# Fitting a helical minibinder to a Treponema phagedenis DUF1284 protein

A phenylalanine stood out at this site on the DUF1284 domain-containing protein of Treponema phagedenis, sharing a helix with a histidine, a lysine and a pair of asparagines. Facing it was an 87-residue helical minibinder. Every structure here, and every gain, loss or neutral effect, was computed rather than measured.

Target sequence: MGNTATIRPHHILCTRAFRGKGYSDDFLHTMRNIIERIKKERIVTIIYGGDTICSACPRYSDGKCETEAKVQNIDKNVIHFLGIEQRRYSYDEIDKIIAQKFTKPVFESICAQCEWKQQNICTYEDVIRPFV

Starting binder: SKLLSEEEEIALFSFFNKYAALGGDYEFINKGMDEIIKAAEENDKEAMLKVLDKAEERLLKEKDFSEEQKEAIREAIKELREIIENN

Structure prediction before any mutation:
């Protein structure tokens, strides 16, 4: 009964799409550690608000991201379209949700204002690939 | 019994997400998104139309949008209003 990886809703998408690019070395290490833990344990806990990944981001201070309004908007879209609740999930549940509800039109809508999507660092195909 | 089809709902949410991408006011966007999510979950046509009314009123205050951008946003609001009213 160890600590499960705890992430905010839109980080479900970011962790699946991660290809080793990010804001800083500390951010990259945190992302790799979280991804590795999720893959090994096949369990993730969803919280609404700042998570461990946020805490490692150089743009995060005083419990908020510099673009907190933007990331909250993205979280709200993920919650609405994917039905993500603030609870513990088996990763089999997450896989099914992505397969059933995360379509390309949903990706284009949710991520329209995301810097990584705008730069083609994060693509729809990256998110939907097997998370193994 | 959903008022909007999946494609229609995506169009409505995309309006606010694209407005944000153009540099719209984040306080307005977050509040508008909360209202849209609630209206969509409740199939509340009147609440949806009211959020679009607020967006149209807010557009008058957007000093950094070009007249071309404002006209495109007005046309998008008109199309969304028709979608909602016809369901």

Each trial mutated the parent sequence, meaning the best binder up to that point.

## 1. Positions 20 and 41

With A to D at position 20 and E to D at position 41, predicted affinity fell sharply. On binder helix 1, A20 had only grazed target Q113, whereas D20 formed a salt bridge with target K70. On helix 2, D41 gained a hydrogen bond to target H80. However, binder S14 lost its hydrogen bond to target S109, and binder N17 lost those to target N73 and N77, which may have outweighed the gains.

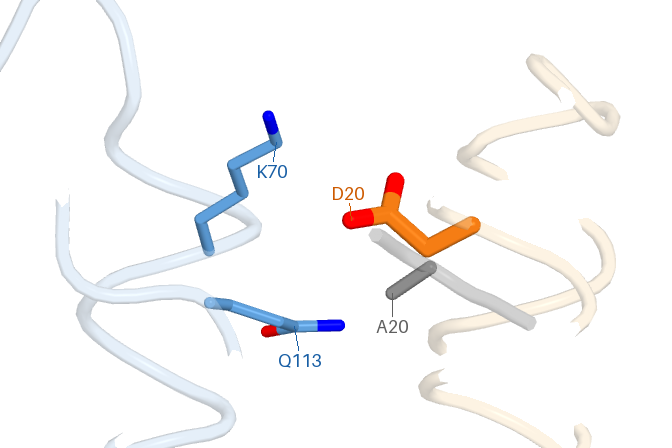
A to D at position 20 near target K70 and Q113, with the old side chain gray, the new one orange and target residues blue. In every panel, a dashed line is a polar contact in that particular model; a bond that most other predictions lack is treated as absent in the text.

## 2. Positions 6, 33 and 76

The combination of E to L at position 6, M to L at position 33 and A to D at position 76 came out ahead in the prediction and became the parent sequence. On helix 1, L6 settled against target F81, where glutamate had found no lasting partner. On helix 2, L33 traded methionine's packing against target K76 for light contact with N73 and N77. Binder position 76, on helix 4, stayed out of the interface. Covering the aromatic ring plausibly helped, but no mutation was tested alone.

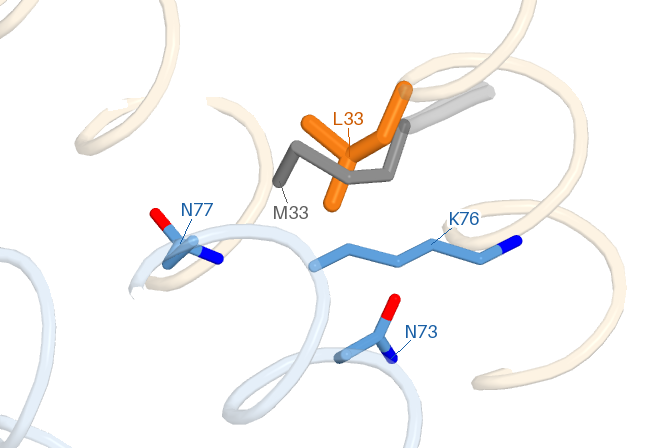
M to L at position 33, with target N73, K76 and N77.

## 3. Positions 10 and 17

Mutating I to F at position 10 and N to T at position 17 was predicted to be severely damaging. On helix 1, I10 had nestled among target F81, P105 and V106, while N17 had hydrogen-bonded to target N77 and the S109 backbone. No reliable complex emerged, so crowding by phenylalanine and threonine's shorter reach remained conjectures.

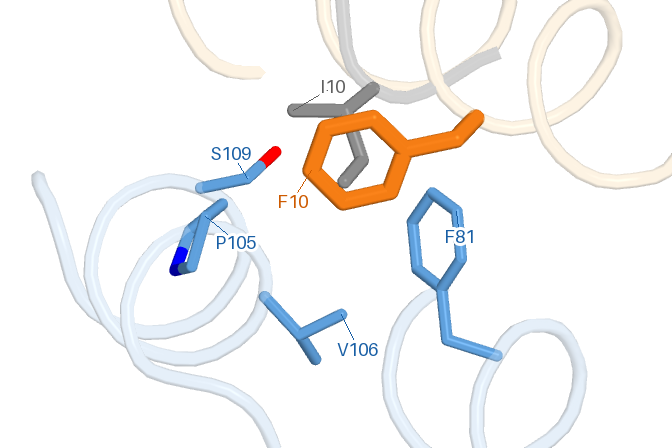
I to F at position 10, with target F81, P105 and V106.

## 4. Position 6

Predicted affinity rose with L to R at position 6, and the mutation was kept. Arginine still lay against target F81 and added hydrogen bonds to the backbone of target F81 and K101. Its long hydrocarbon stem apparently did leucine's job while its tip reached backbone carbonyls.

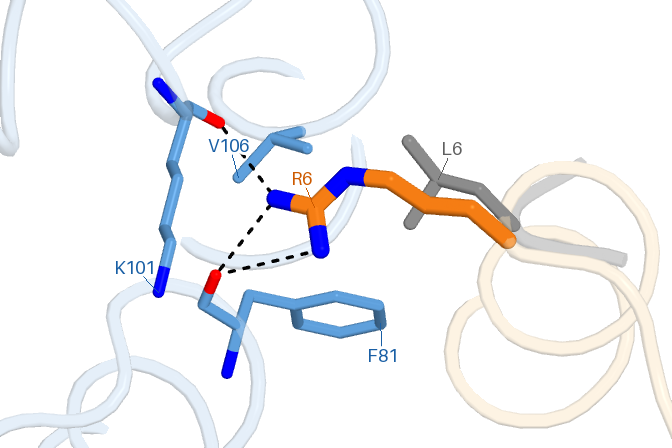
L to R at position 6, with target F81 and K101.

## 5. Position 9

Changing E to Q at position 9 was predicted to be tolerated, without benefit, so E9 stayed. Both side chains hydrogen-bonded from helix 1 to target H80, suggesting that this contact needed no negative charge. Glutamine's extra packing against target F81 made no evident difference.

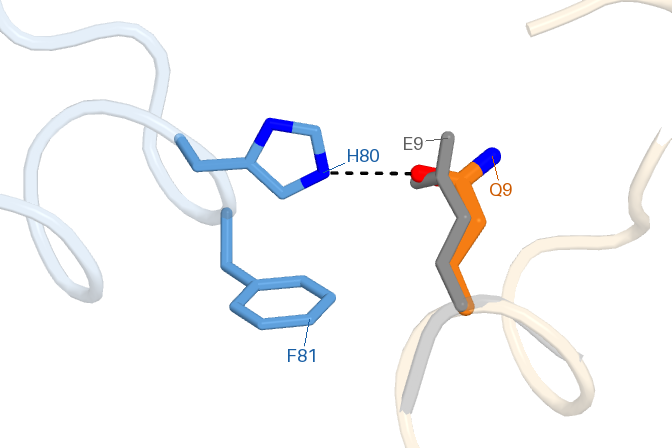
E to Q at position 9, with target H80 and F81.

## 6. Positions 26 and 30

Together, Y to A at position 26 and N to D at position 30 left predicted affinity about level and were not kept. On helix 2, the tyrosine had rested against target A69, K70 and Q113, while alanine only brushed A69. D30 replaced hydrogen bonds to target N73 and the A69 backbone with a salt bridge to K76. Either the old contacts mattered little or the new charge pair compensated.

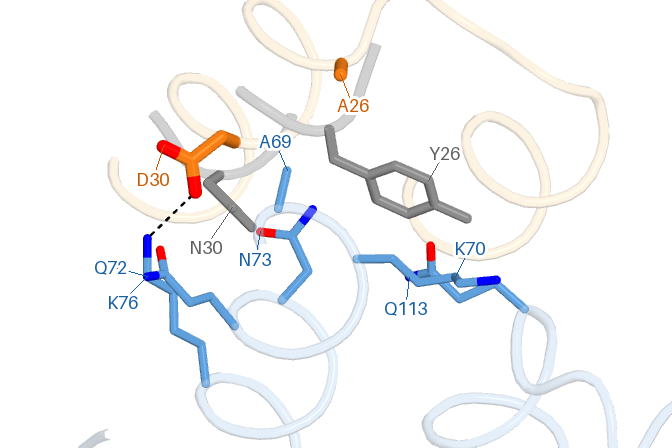
Y to A at position 26 and N to D at position 30, with target A69, K70, N73, K76 and Q113.

## 7. Positions 6, 9 and 30

A variant with R to K at position 6, E to D at position 9 and N to V at position 30 was predicted to bind far more weakly. K6 kept the charge but none of arginine's steady contacts. D9 still bonded to target H80, and V30 touched target N73 without asparagine's hydrogen bonds. Losing arginine's branched, hydrogen-donating tip was a plausible cause, though it was not isolated.

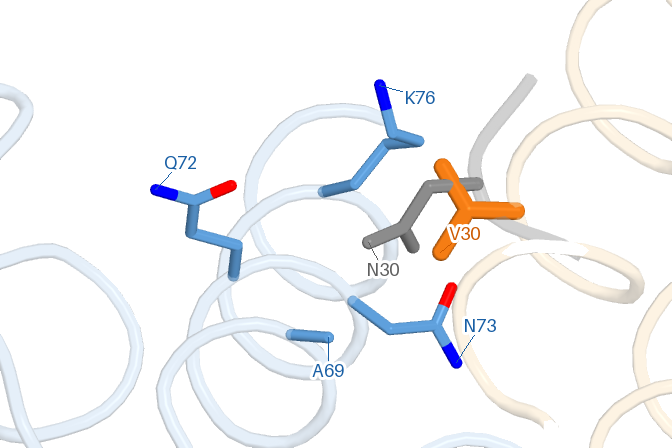
N to V at position 30, with target A69, N73 and K76.

## 8. Position 14

Predicted affinity held steady with S to T at position 14, and serine was retained. Threonine preserved the hydrogen bond from helix 1 to target S109 and added one involving the backbone. The shared hydroxyl probably explained why either residue served.

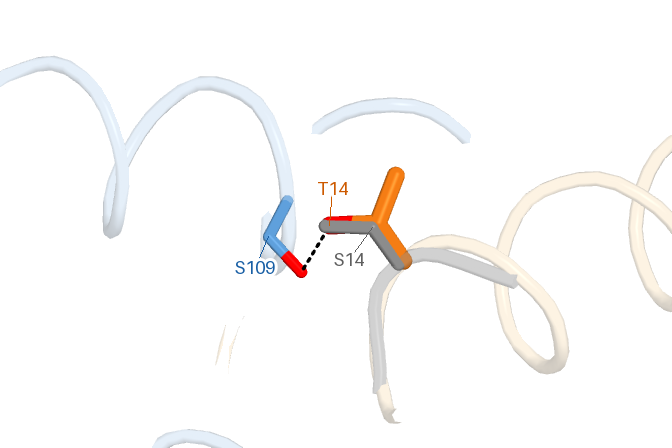
S to T at position 14, with target S109.

## 9. Position 33

The single mutation L to K at position 33 came out far behind in the prediction. Leucine had lightly touched target N73, K76 and N77. Lysine hydrogen-bonded to both asparagines, but binder I37 lost its packing against target K76. Placing a positive charge beside that target lysine may have cost more than the bonds returned.

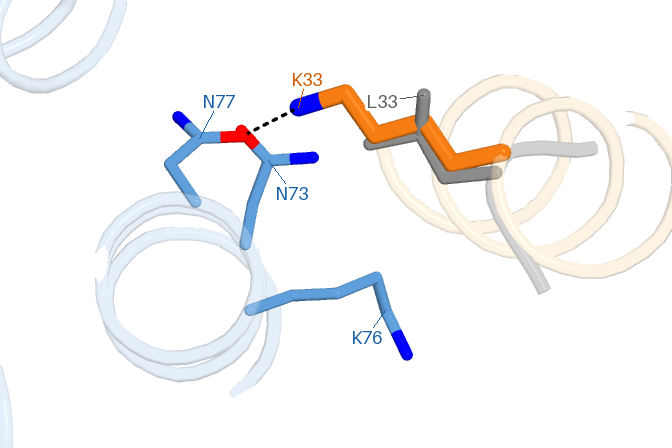
L to K at position 33, with target N73, K76 and N77.

## 10. Position 13

With F to Y at position 13, predicted affinity decreased steeply. The helix 1 ring still lay against target H80 and F81, now also touching N77 and hydrogen-bonding to H80. Binder N17 gained a bond to target N73 but lost one to S109, and binder D34 and I37 stopped packing against target K76. Accommodating the extra hydroxyl seemed to disturb the surrounding fit.

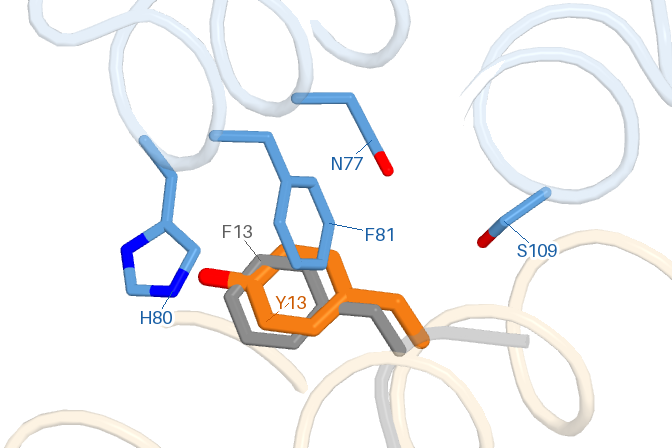
F to Y at position 13, with target N77, H80 and F81.

## 11. Position 30

Mutating N to A at position 30 was predicted to be tolerated, and the parent sequence stood. Alanine gave up the hydrogen bonds to target A69 and N73, making a backbone hydrogen bond with target K76 instead. Asparagine's side chain therefore appeared dispensable, however well connected it looked.

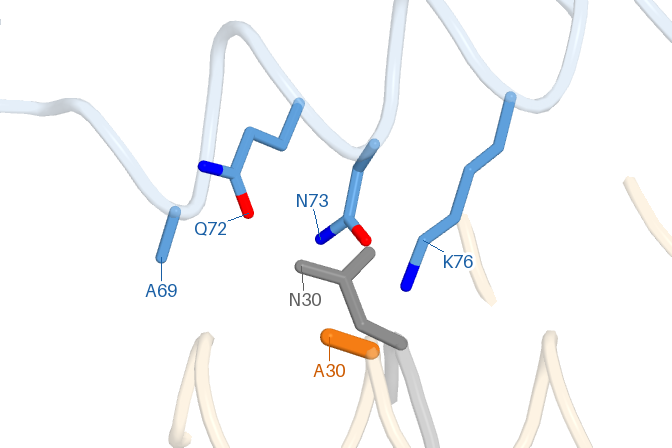
N to A at position 30, with target A69, N73 and K76.

## 12. Positions 14, 20 and 30

Combining S to P at position 14, A to V at position 20 and N to G at position 30 was predicted to be highly damaging. The binder could not be placed with confidence. Proline removed the hydroxyl that had bonded to target S109, and both proline and glycine tend to destabilize helices. Valine's added bulk near target Q113 could not be judged separately.

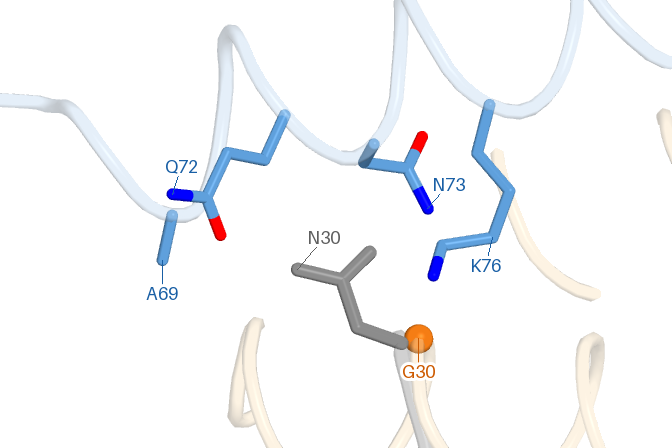
N to G at position 30, laid onto the parent's pose, with target A69, N73 and K76.

## 13. Positions 17 and 37

The pairing of N to T at position 17 and I to K at position 37 finished far behind in the prediction. No dependable binding arrangement was found. Threonine may have been too short to span target N77 and S109 as asparagine had, while lysine put a like charge where I37, on helix 2, had met target K76.

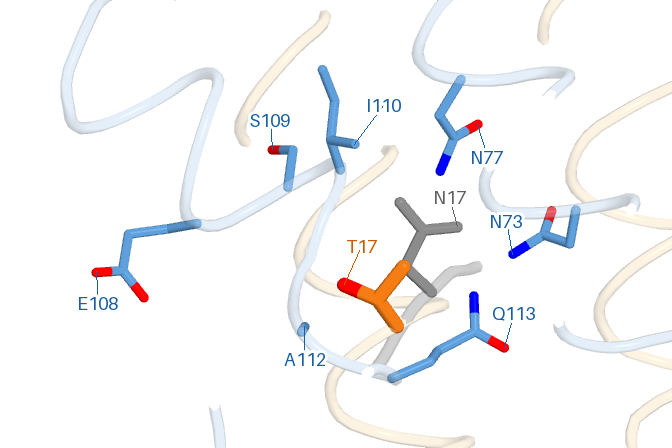
N to T at position 17, with target N73, N77 and S109.

## 14. Positions 6 and 10

Predicted affinity fell heavily with R to Q at position 6 and I to W at position 10. Glutamine lost arginine's hold on target F81 and K101. Tryptophan touched target F81 and V106 but no longer P105, perhaps being too bulky to sit as isoleucine had. Either mutation could have been responsible.

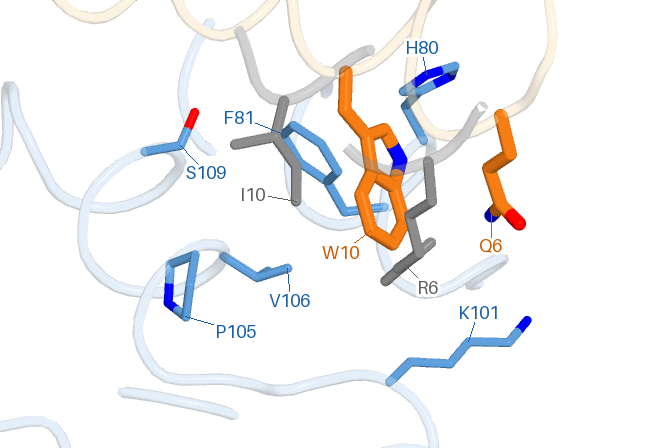
R to Q at position 6 and I to W at position 10, with target F81, K101, P105 and V106.

## 15. Positions 10 and 14

A binder carrying I to M at position 10 and S to V at position 14 was predicted to bind much more weakly. Methionine kept isoleucine's hydrophobic partners, but valine lost the hydrogen bond to target S109. Since similarly shaped threonine had been tolerated, the missing hydroxyl was a reasonable suspect, although methionine's flexibility could also have contributed.

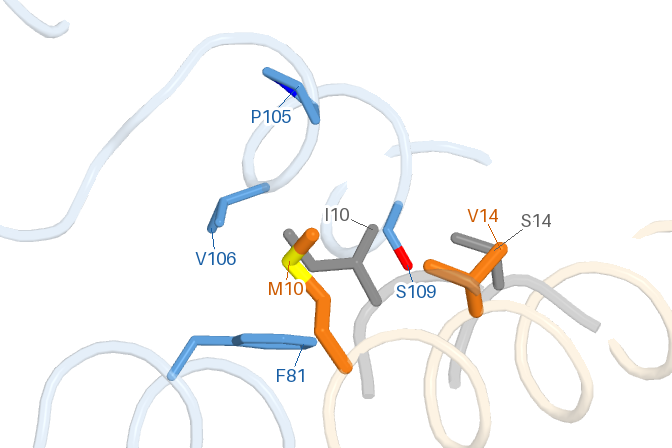
I to M at position 10 and S to V at position 14, with target F81, P105, V106 and S109.

## 16. Positions 13, 21 and 30

Introducing F to D at position 13, A to R at position 21 and N to S at position 30 was predicted to be very damaging. The modelled complex was too uncertain to reveal new contacts. Aspartate was presumably a poor substitute for the ring against target H80 and F81, and arginine may have crowded target Q113, which A21 had touched from helix 1.

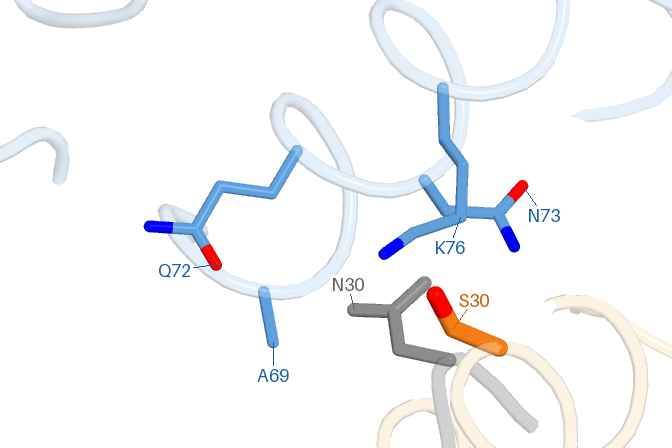
N to S at position 30, laid onto the parent's pose, with target A69, N73 and K76.

## 17. Positions 26 and 30

With Y to E at position 26 and N to S at position 30, predicted affinity increased, and both entered the parent sequence. E26 packed only against target A69, and S30 merely skimmed target N73 and K76. These sparser contacts did not explain the gain. Glutamate might have suited the nearby target K70, but no salt bridge appeared.

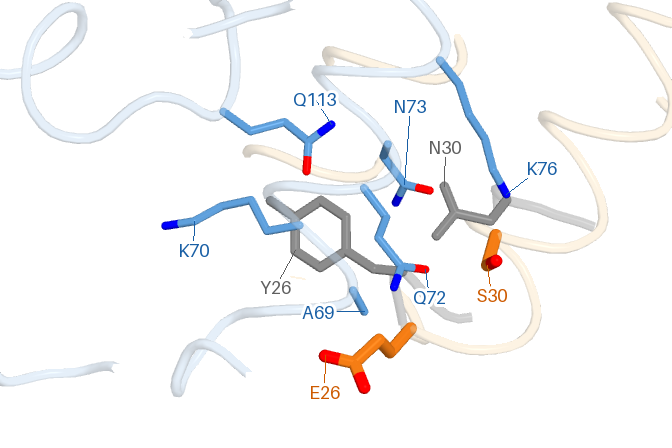
Y to E at position 26 and N to S at position 30, with target A69, K70, N73 and K76.

## 18. Position 9

In the new parent sequence, E to Q at position 9 left predicted affinity essentially unchanged and was not adopted. As before, glutamine kept the hydrogen bond to target H80 and added contact with F81.

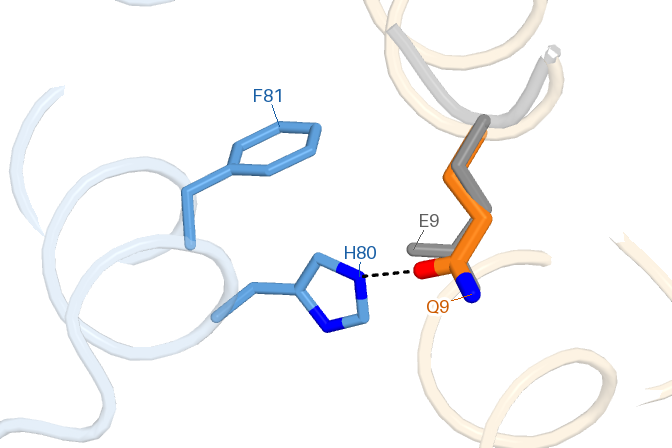
E to Q at position 9, beside target H80 and F81.

## What the target wanted

The best design came from trial 17 and finished far ahead of the start in the prediction, with a confidently modelled interface. It carried R6, E26, S30, L33 and D76.

Final binder: SKLLSREEEIALFSFFNKYAALGGDEEFISKGLDEIIKAAEENDKEAMLKVLDKAEERLLKEKDFSEEQKEAIREDIKELREIIENN

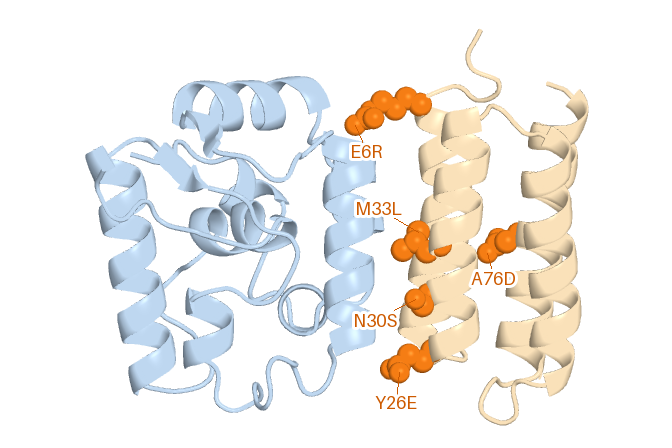
The final complex, with the target pale blue, the binder pale orange and side chains that differ from the start as orange spheres.

The predictions favored an interface carried mainly by binder helix 1. Arginine at position 6 reached the target backbone at F81 and K101, while isoleucine at 10 and phenylalanine at 13 covered the hydrophobic patch around target F81. Glutamate or glutamine at 9 served target H80, a small hydroxyl residue at 14 met target S109, and asparagine at 17 linked target N77 and S109. Alanines at 20 and 21 fitted against the target's A112 and Q113 loop.

On binder helix 2, the predictions favored leucine over lysine at 33, beside the salt bridge from binder D34 to target K76, which was never mutated. Positions 26 and 30 were more permissive, with glutamate and serine the best pair tried.

The clearest things to avoid were tyrosine at 13 and lysine at 33, each predicted to be very damaging on its own despite adding hydrogen bonds. Aromatics at 10, lysine or glutamine at 6, loss of the hydroxyl at 14, threonine at 17 and larger residues at 20 or 21 were also disfavored, though only ever tested alongside other mutations.